Designing a nanobody against bacterial D-tyrosyl-tRNA(Tyr) deacylase

How does a binder hold a surface that mixes greasy side chains, flexible charges and exposed backbone? Each calls for different chemistry, and burying a polar group without a partner is costly. This site on bacterial D-tyrosyl-tRNA(Tyr) deacylase presents all three, along a helical stretch and the strand that follows it.

The target sequence is: MISHVVMWKLKNISEGDEVVRRLKNLEGKIPGLISIEAGADTNRSDAAWDVVLISTHESKDALDSYQVHPDHMEVKKFIGSVAAERAVVDFSGS

The starting nanobody is: QVQLQESGGGLVQAGGSLRLSCAASRSDSLIIYRNWYRQPPGMQRELVATINKPGIAGYADSVKGRFTISRDRARNTVYLQMNSLKPEDTGVYYCNAFVEDEITGKTYDYWGQGTQVTVSS

Computed backbone of the complex, before any changes:
């Protein structure tokens, strides 16, 4: 099982809700995607990023398939139009 | 800048095959996907097939098992083999190169001019 964690800083934080909605809409649509959670940061500390994705995938192969799935490609294109910075951690969980 | 040029479109009878080509003017390490989209008559452009840097392919449900995307890295060219064509596959096919700056998350596209595919019954 692979955990996929992505954070973004957005050009305009007002886009955060739309990013979250598009990410959550992937739930149930992609084979091998176990769960998806997304949210906009609420605390707004000095170190805060703007939006997070936390998804879990059955395997590395499932994560790879997620990356090329048409529904994911549409979401990635939208996020890319509003993103300023991106960070990612992928790790093995139980 | 990367310039993309499609070729291989045409008229074919249902059940037939076509192979589209998309030559890129140069390679670019920031290109993360090479894609084929299509625009059916009176409809919006839709993603048909994608291939990423490592060579993993993804397909729209409507074409799985009939279409195959492949790449010739030496020629900077991507192909779409379209088998068992149906009238529903009719449309203008566009190749696309999708760029992402992994640090900023910023994305943009290069597009070809399009090639017509017409499938008659």
């Amino acid at each position: 099982m692979i955990s996929h964690v992505v954070m973004w800083k957005l050009k305009n934080i007002s886009e955060g809700d739309e990013v979250v909605r598009r990410l959550k809409n992937l739930e149930g649509k992609i084979p091998g995607l176990i769960s998806i959670e997304a949210g906009a940061d609420t605390n707004r500390s000095d170190a805060a990023w703007d939006v997070v994705l936390i998804s879990t995938h059955e395997s590395k192969d499932a994560l790879d398939s997620y990356q090329v799935h048409p529904d994911h490609m549409e979401v990635k294109k939208f996020i890319g139009s509003v993103a300023a910075e991106r960070a990612v951690v992928d790790f093995s969980g139980s | 800048q990367v310039q993309l040029q499609e070729s291989g479109g045409g008229l074919v009878q249902a059940g037939g095959s076509l192979r589209l080509s998309c030559a890129a003017s140069r390679s670019d390490s920031l290109i993360i996907y090479r894609n084929w989209y299509r625009q059916p008559p009176g409809m919006q452009r839709e993603l048909v097939a994608t291939i990423n840097k490592p060579g993993i392919a993804g397909y729209a449900d409507s074409v799985k098992g009939r279409f195959t995307i492949s790449r010739d890295r030496a020629r900077n060219t991507v192909y779409l083999q379209m088998n068992s064509l149906k009238p529903e596959d009719t449309g203008v096919y566009y190749c696309n190169a999708f760029v992402e700056d992994e640090i900023t998350g910023k994305t943009y596209d290069y597009w070809g001019q399009g090639t017509q595919v017409t499938v008659s019954s």

All structures and outcomes here are computed predictions, untested by experiment. Residues are numbered sequentially along each chain, without an antibody numbering scheme.

At the start, the binder's CDR1 and CDR2 loops and framework Leu47 cover the helical stretch, including target Val68, Pro70 and Met73. CDR3 forms salt bridges with target Lys76, Lys77 and Arg86, and backbone hydrogen bonds with target Gly80, Glu85 and Arg86. Each round changes the parent, meaning the best binder so far, and is judged against it.

Round 1. Problem: What does T104D do in CDR3? Solution: Predicted affinity increases, and this design becomes the parent. Asp104 gives up threonine's backbone hydrogen bond with target Glu85, and binder Ile103 loses its own with target Arg86. Meanwhile target Lys77 gains a hydrogen bond from binder Asn96 and contact with binder Asp109, which may outweigh those losses.

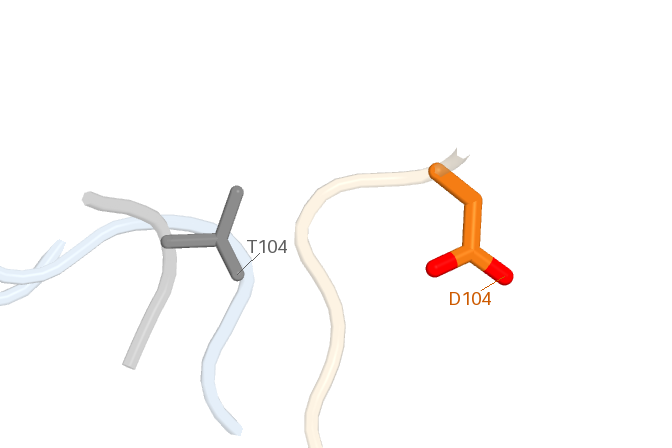
T104D, with no target residue near enough to draw; close-ups show old side chains in gray, new ones in orange and target residues in blue. The close-ups each come from a single predicted structure, whose polar contacts are dashed; some don't hold up in repeat predictions, and the text doesn't count them.

Round 2. Problem: How does the design fare with E100F, an aromatic ring in place of a CDR3 acid? Solution: It ranks far lower and is dropped. The variant cannot be placed reliably on the target. Binder Glu100 has no steady contact in this parent, so contacts do not explain the fall, though its charge may suit the basic surface nearby.

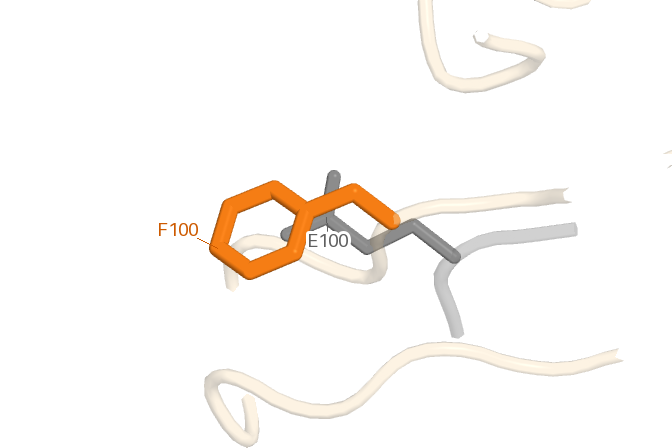
E100F, with no target residue near enough to draw.

Round 3. Problem: What happens when I31N, F98L and the reversal D104T come together? Solution: Computed binding goes up, and all three carry forward. Binder position 31 has no steady contact before or after. Leu98 only grazes target Met73 and Lys76, whereas Phe98 rested on target Lys76 and Lys77. The backbone bonds to target Glu85 and Arg86 return, binder Glu100 settles against target Lys76, and binder Tyr37 switches its hydrogen bond from target Lys77 to Glu74. Some contacts with target Gln67 and Val68 disappear. No single change can take the credit.

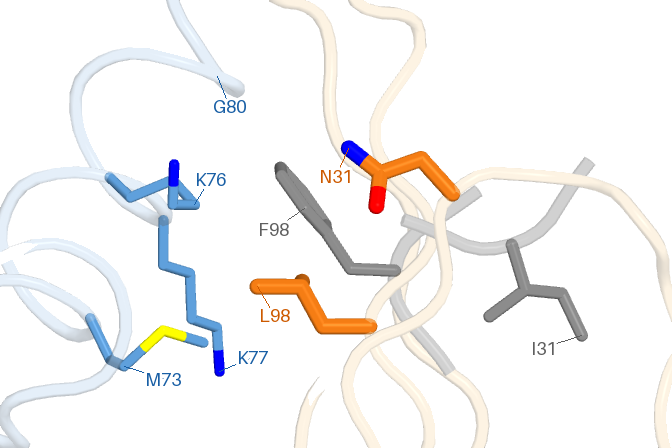
F98L and I31N, with target Met73, Lys76, Lys77 and Gly80.

Round 4. Problem: What does E100F do in this new parent? Solution: Predicted affinity is again far lower, so Glu100 stays. Here the glutamate lies against target Lys76 and forms a salt bridge with it, while the phenylalanine variant has no dependable pose. Both attempts suggest that negative charge matters at this position.

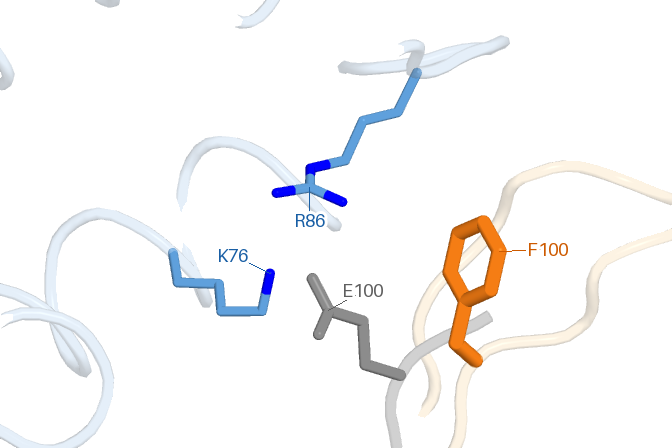
E100F, with target Lys76 and Arg86.

Round 5. Problem: What is the joint effect of I56A, I103V and G105S? Solution: Computed binding goes down sharply, and the parent stands. Binder position 56 shifts from target Asp64 to Val68, and Ser105 presses on target Arg86, which glycine only brushed. CDR3 loses its backbone bonds to target Gly80, Glu85 and Arg86, despite new contacts with target Lys77. The loop may need glycine's flexibility, but that change is not isolated.

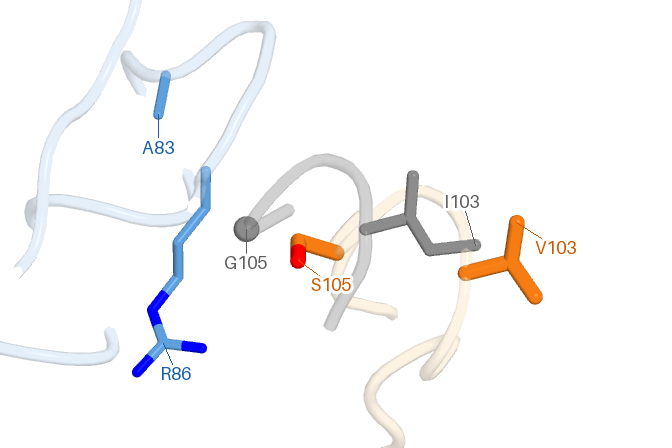
G105S and I103V, with target Ala83 and Arg86.

Round 6. Problem: How does K106Q, which removes a positive charge from CDR3, affect the design? Solution: Predicted affinity is higher, and Gln106 is kept. The lysine only skimmed target Lys11, Gly80, Ala83 and Ala84. Glutamine rests against target Lys11 and hydrogen-bonds to the backbone of target Ala83. A neutral amide probably helps by supplying that bond and avoiding repulsion between lysines.

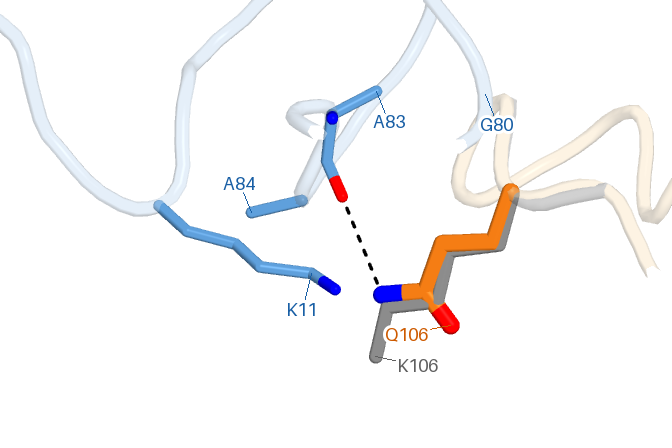
K106Q, with target Lys11, Gly80, Ala83 and Ala84.

Round 7. Problem: What follows when Y59F removes a hydroxyl from CDR2? Solution: The design ranks about the same, and the parent keeps Tyr59. Either ring makes only glancing contact with target Pro70, so the hydroxyl appears to contribute little.

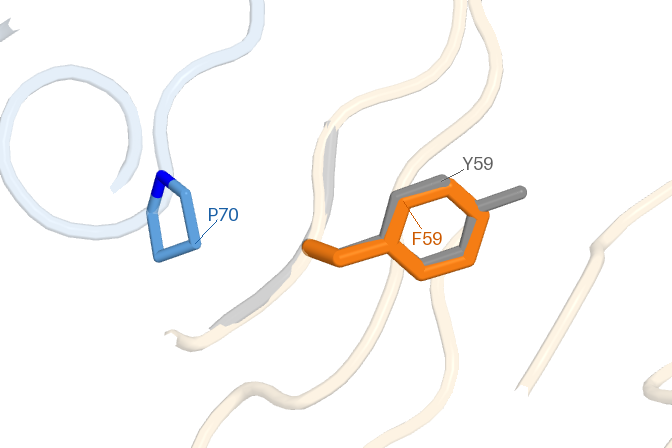
Y59F, with target Pro70.

Round 8. Problem: And what about Y59E at the same position? Solution: Predicted affinity decreases greatly, and the change is discarded. Glutamate still brushes target Pro70, but binder Tyr33 loses a hydrogen bond to target Lys76. Since phenylalanine is tolerated, the ring may support the binder's local structure, or a charge may be unwelcome here.

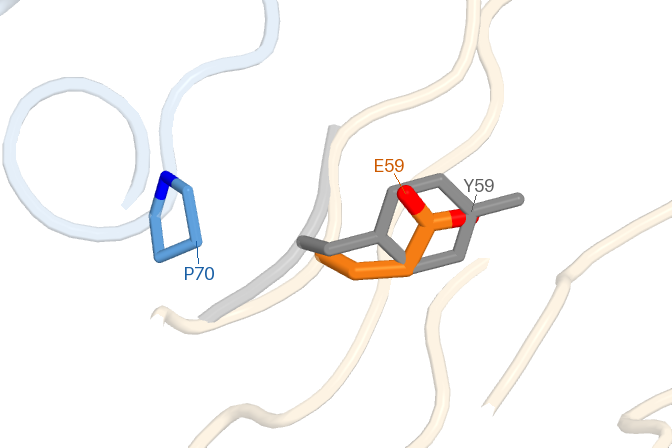
Y59E, with target Pro70.

Round 9. Problem: What comes of adding a methyl group to CDR2 with G58A? Solution: The design ranks lower, so Gly58 remains. Alanine sits against target Val68, whereas glycine lightly touched target Val68 and Pro70. The closer contact does not explain the decline; perhaps the methyl crowds the interface or restricts the backbone.

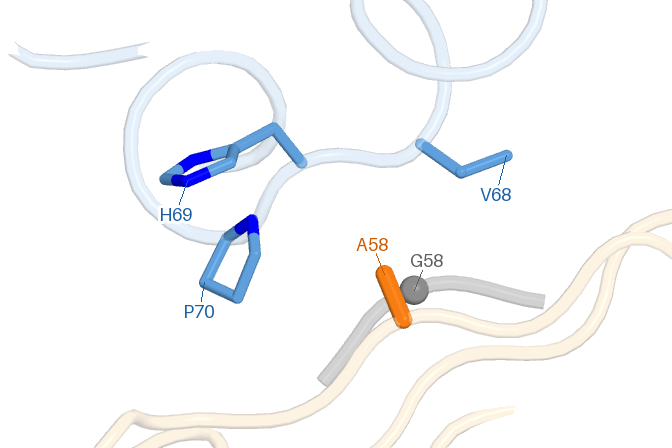
G58A, with target Val68, His69 and Pro70.

Round 10. Problem: How does the design respond to T107H in CDR3? Solution: Computed binding goes down steeply, and Thr107 is retained. Threonine lies on target Gly80 and shares a backbone hydrogen bond with it. Histidine keeps the contact but bonds instead to the backbone of target Lys77, while binder Thr50 and Glu100 lose packing against target Met73 and Lys76, respectively. The larger ring plausibly shifts the loop out of its close fit.

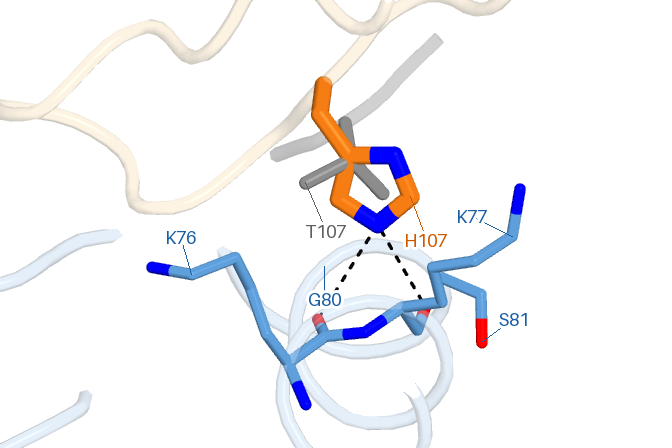
T107H, with target Lys76, Lys77, Gly80 and Ser81.

Round 11. Problem: What is the effect of L98G, which removes a CDR3 side chain? Solution: Predicted affinity is much lower, and Leu98 stays. Leucine's light contact with target Met73 and Lys76 vanishes, and binder Tyr33 loses both its contact with target Val68 and its hydrogen bond to target Lys76. Hydrophobic bulk here, whether leucine or the earlier phenylalanine, may brace Tyr33.

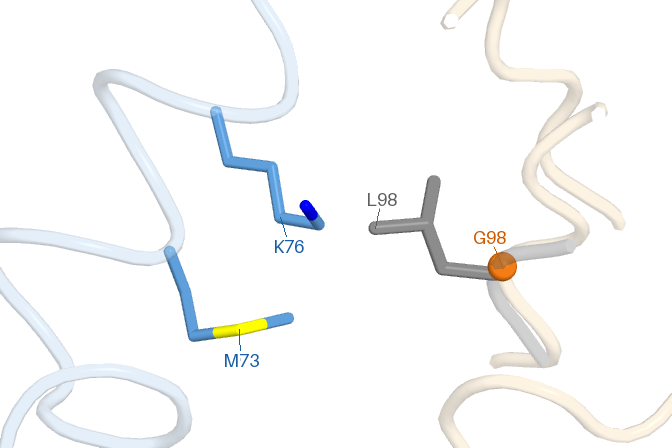
L98G, with target Met73 and Lys76.

Round 12. Problem: What do the larger side chains of N52W, G58L and T104Y do together? Solution: The variant ranks far lower and is set aside. Trp52 reaches target Asp64 and Gln67 in addition to Val68, Leu58 makes only faint contact, and Tyr104 keeps the backbone bond with target Glu85. Binder Leu47 loses target Met73, and binder Tyr33 moves its hydrogen bond from target Lys76 to the Gln67 backbone. Added bulk may displace the binder, though the blame cannot be divided.

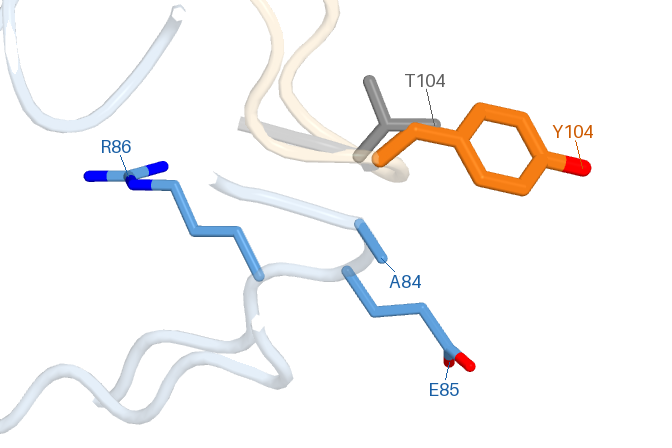
T104Y, with target Ala84, Glu85 and Arg86.

Round 13. Problem: How does the combination of I56M, E102R and T107Y fare? Solution: Predicted affinity decreases steeply, leaving the parent in place. In the parent these positions meet target Asp64, Arg86 (faintly) and Gly80, respectively; the variant has no trustworthy pose to compare. A positive charge near target Arg86 and a large ring at binder position 107 are both suspects.

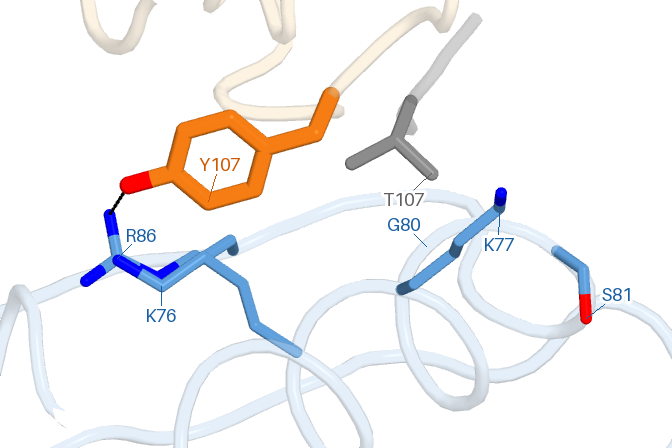
T107Y, with target Lys76, Lys77, Gly80, Ser81 and Arg86.

Round 14. Problem: What happens when I103R puts a positive charge in CDR3? Solution: Computed binding goes up, and Arg103 joins the parent. Both residues make the same backbone hydrogen bond with target Arg86, so the contacts do not explain the gain. Arginine may simply suit an exposed position better than a greasy isoleucine does.

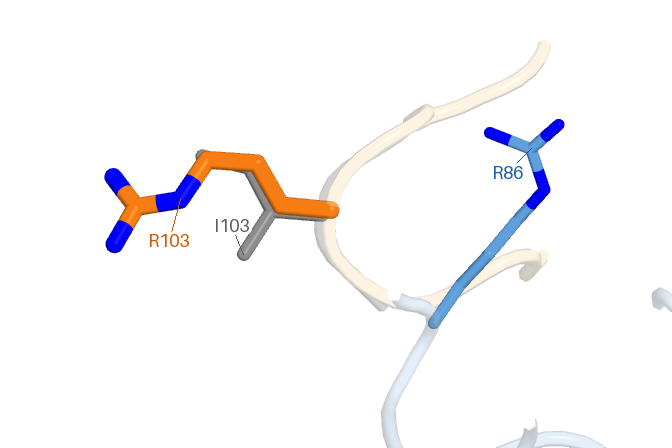
I103R, with target Arg86.

Round 15. Problem: What does Y33Q do in CDR1? Solution: The design ranks much lower, so Tyr33 is kept. Tyrosine spans target Val68, Met73 and Lys76. Glutamine touches Met73 and hydrogen-bonds to Lys76 but no longer covers Val68, and binder Thr50 also loses target Met73. Contacts gained elsewhere apparently cannot replace the ring's broad nonpolar face.

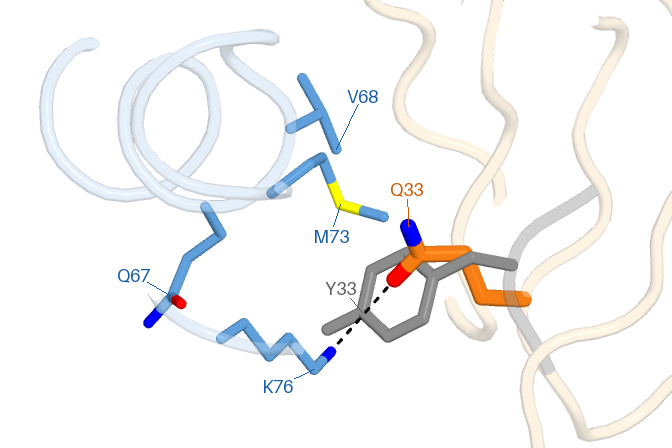
Y33Q, with target Gln67, Val68, Met73 and Lys76.

Round 16. Problem: What results from trimming a CDR1 side chain with L30G? Solution: Predicted affinity is essentially unchanged, and the parent keeps Leu30. Neither residue holds a steady contact with the target, which fits a position outside the interface.

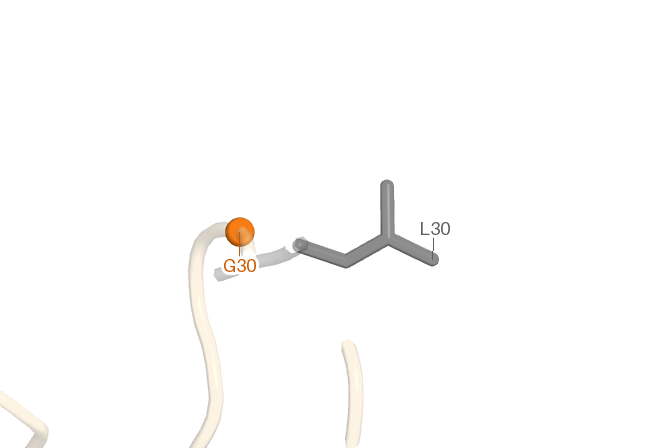
L30G, with no target residue near enough to draw.

Round 17. Problem: Where do N35Y, I56V and L98K together leave the design? Solution: Computed binding goes far down, and none is adopted. The variant has no reliable placement. In the parent, Ile56 rests on target Asp64, while Asn35 and Leu98 both graze target Met73. Extra bulk or charge beside that methionine could be responsible, but the changes cannot be separated.

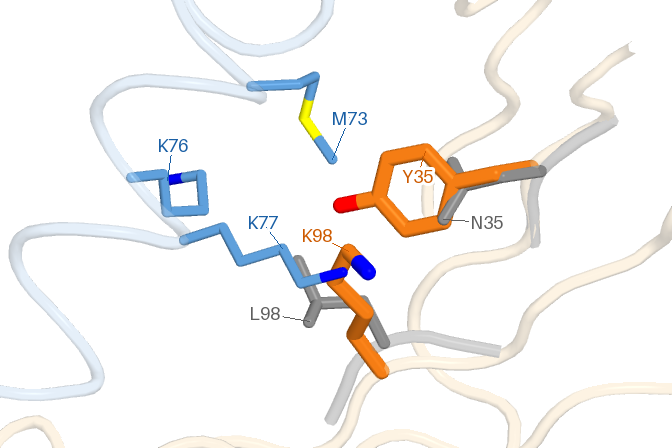
N35Y and L98K laid onto the parent's pose, with target Met73, Lys76 and Lys77.

Round 18. Problem: What does lengthening a CDR3 acid with D109E do? Solution: The design ranks about level, and Asp109 stays. Both acids form a salt bridge with target Lys77. That lysine also gains packing from the glutamate and a hydrogen bond from binder Tyr37, with no clear benefit, suggesting that charge matters more than reach.

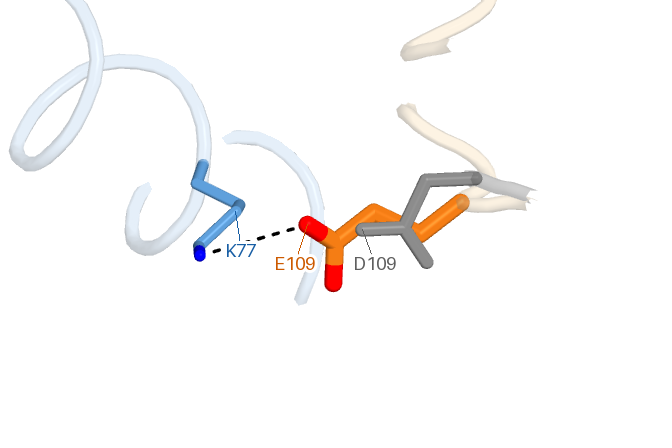
D109E, with target Lys77.

Round 19. Problem: How does A57T in CDR2 compare with the parent? Solution: Computed binding holds roughly steady, and the change is not carried forward. Alanine and threonine both just brush target Val68, so this position seems to have spare room but little to grip.

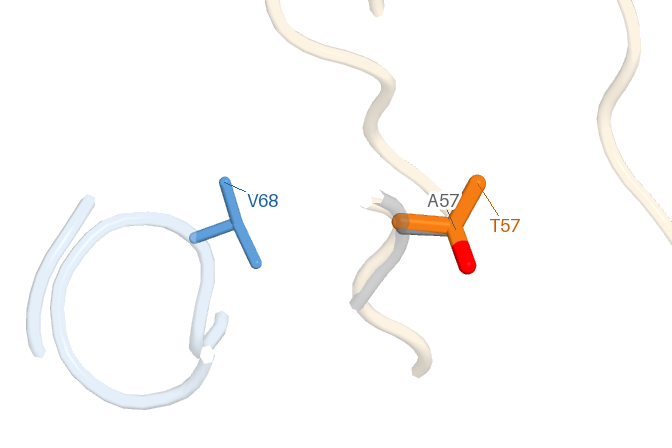
A57T, with target Val68.

The best design is the one from round 14, which ranks far higher than the start. It carries I31N, F98L, I103R and K106Q, with position 104 back to threonine, and its interface is predicted with confidence.

Its sequence is: QVQLQESGGGLVQAGGSLRLSCAASRSDSLNIYRNWYRQPPGMQRELVATINKPGIAGYADSVKGRFTISRDRARNTVYLQMNSLKPEDTGVYYCNALVEDERTGQTYDYWGQGTQVTVSS

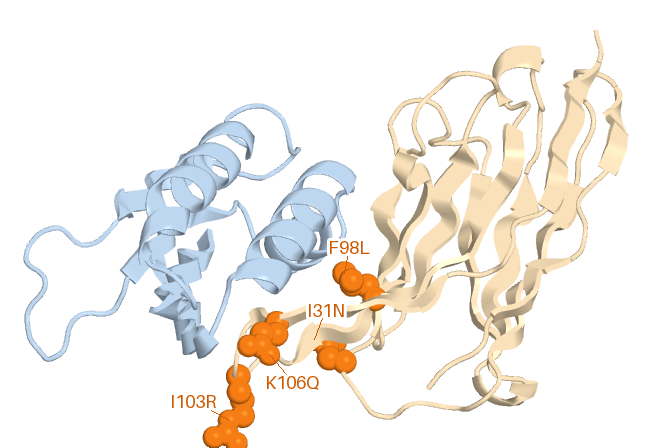
The final complex, with the target in pale blue, the binder in pale orange and side chains that differ from the start as orange spheres.

What, then, does this target want? Over its helical patch, the predictions favor a broad aromatic side chain at binder position 33, spanning target Val68, Met73 and Lys76, with a hydrophobic residue such as Leu98 as likely support. Binder Leu47, Thr50, Asn52 and Ile56 complete the cover from target Asp64 to Met73. Acids at binder positions 100 and 109 pair with target Lys76 and Lys77, and either aspartate or glutamate serves at 109.

Toward the strand, the predictions favor a CDR3 whose backbone at positions 103, 104 and 107 bonds to target Arg86, Glu85 and Gly80. Arginine is preferred to isoleucine at 103, neutral glutamine to lysine at 106, and compact threonine to a ring at 107. In CDR2, glycine at 58 and an aromatic ring at 59 do best.

The predictions argue against replacing the binder's acid at 100 with a greasy ring, stripping the side chain at 98, losing the rings at 33 or 59, or adding bulk at 58 or 107. An extra contact is no guarantee of higher predicted affinity, so judge each change by what happens across the whole interface.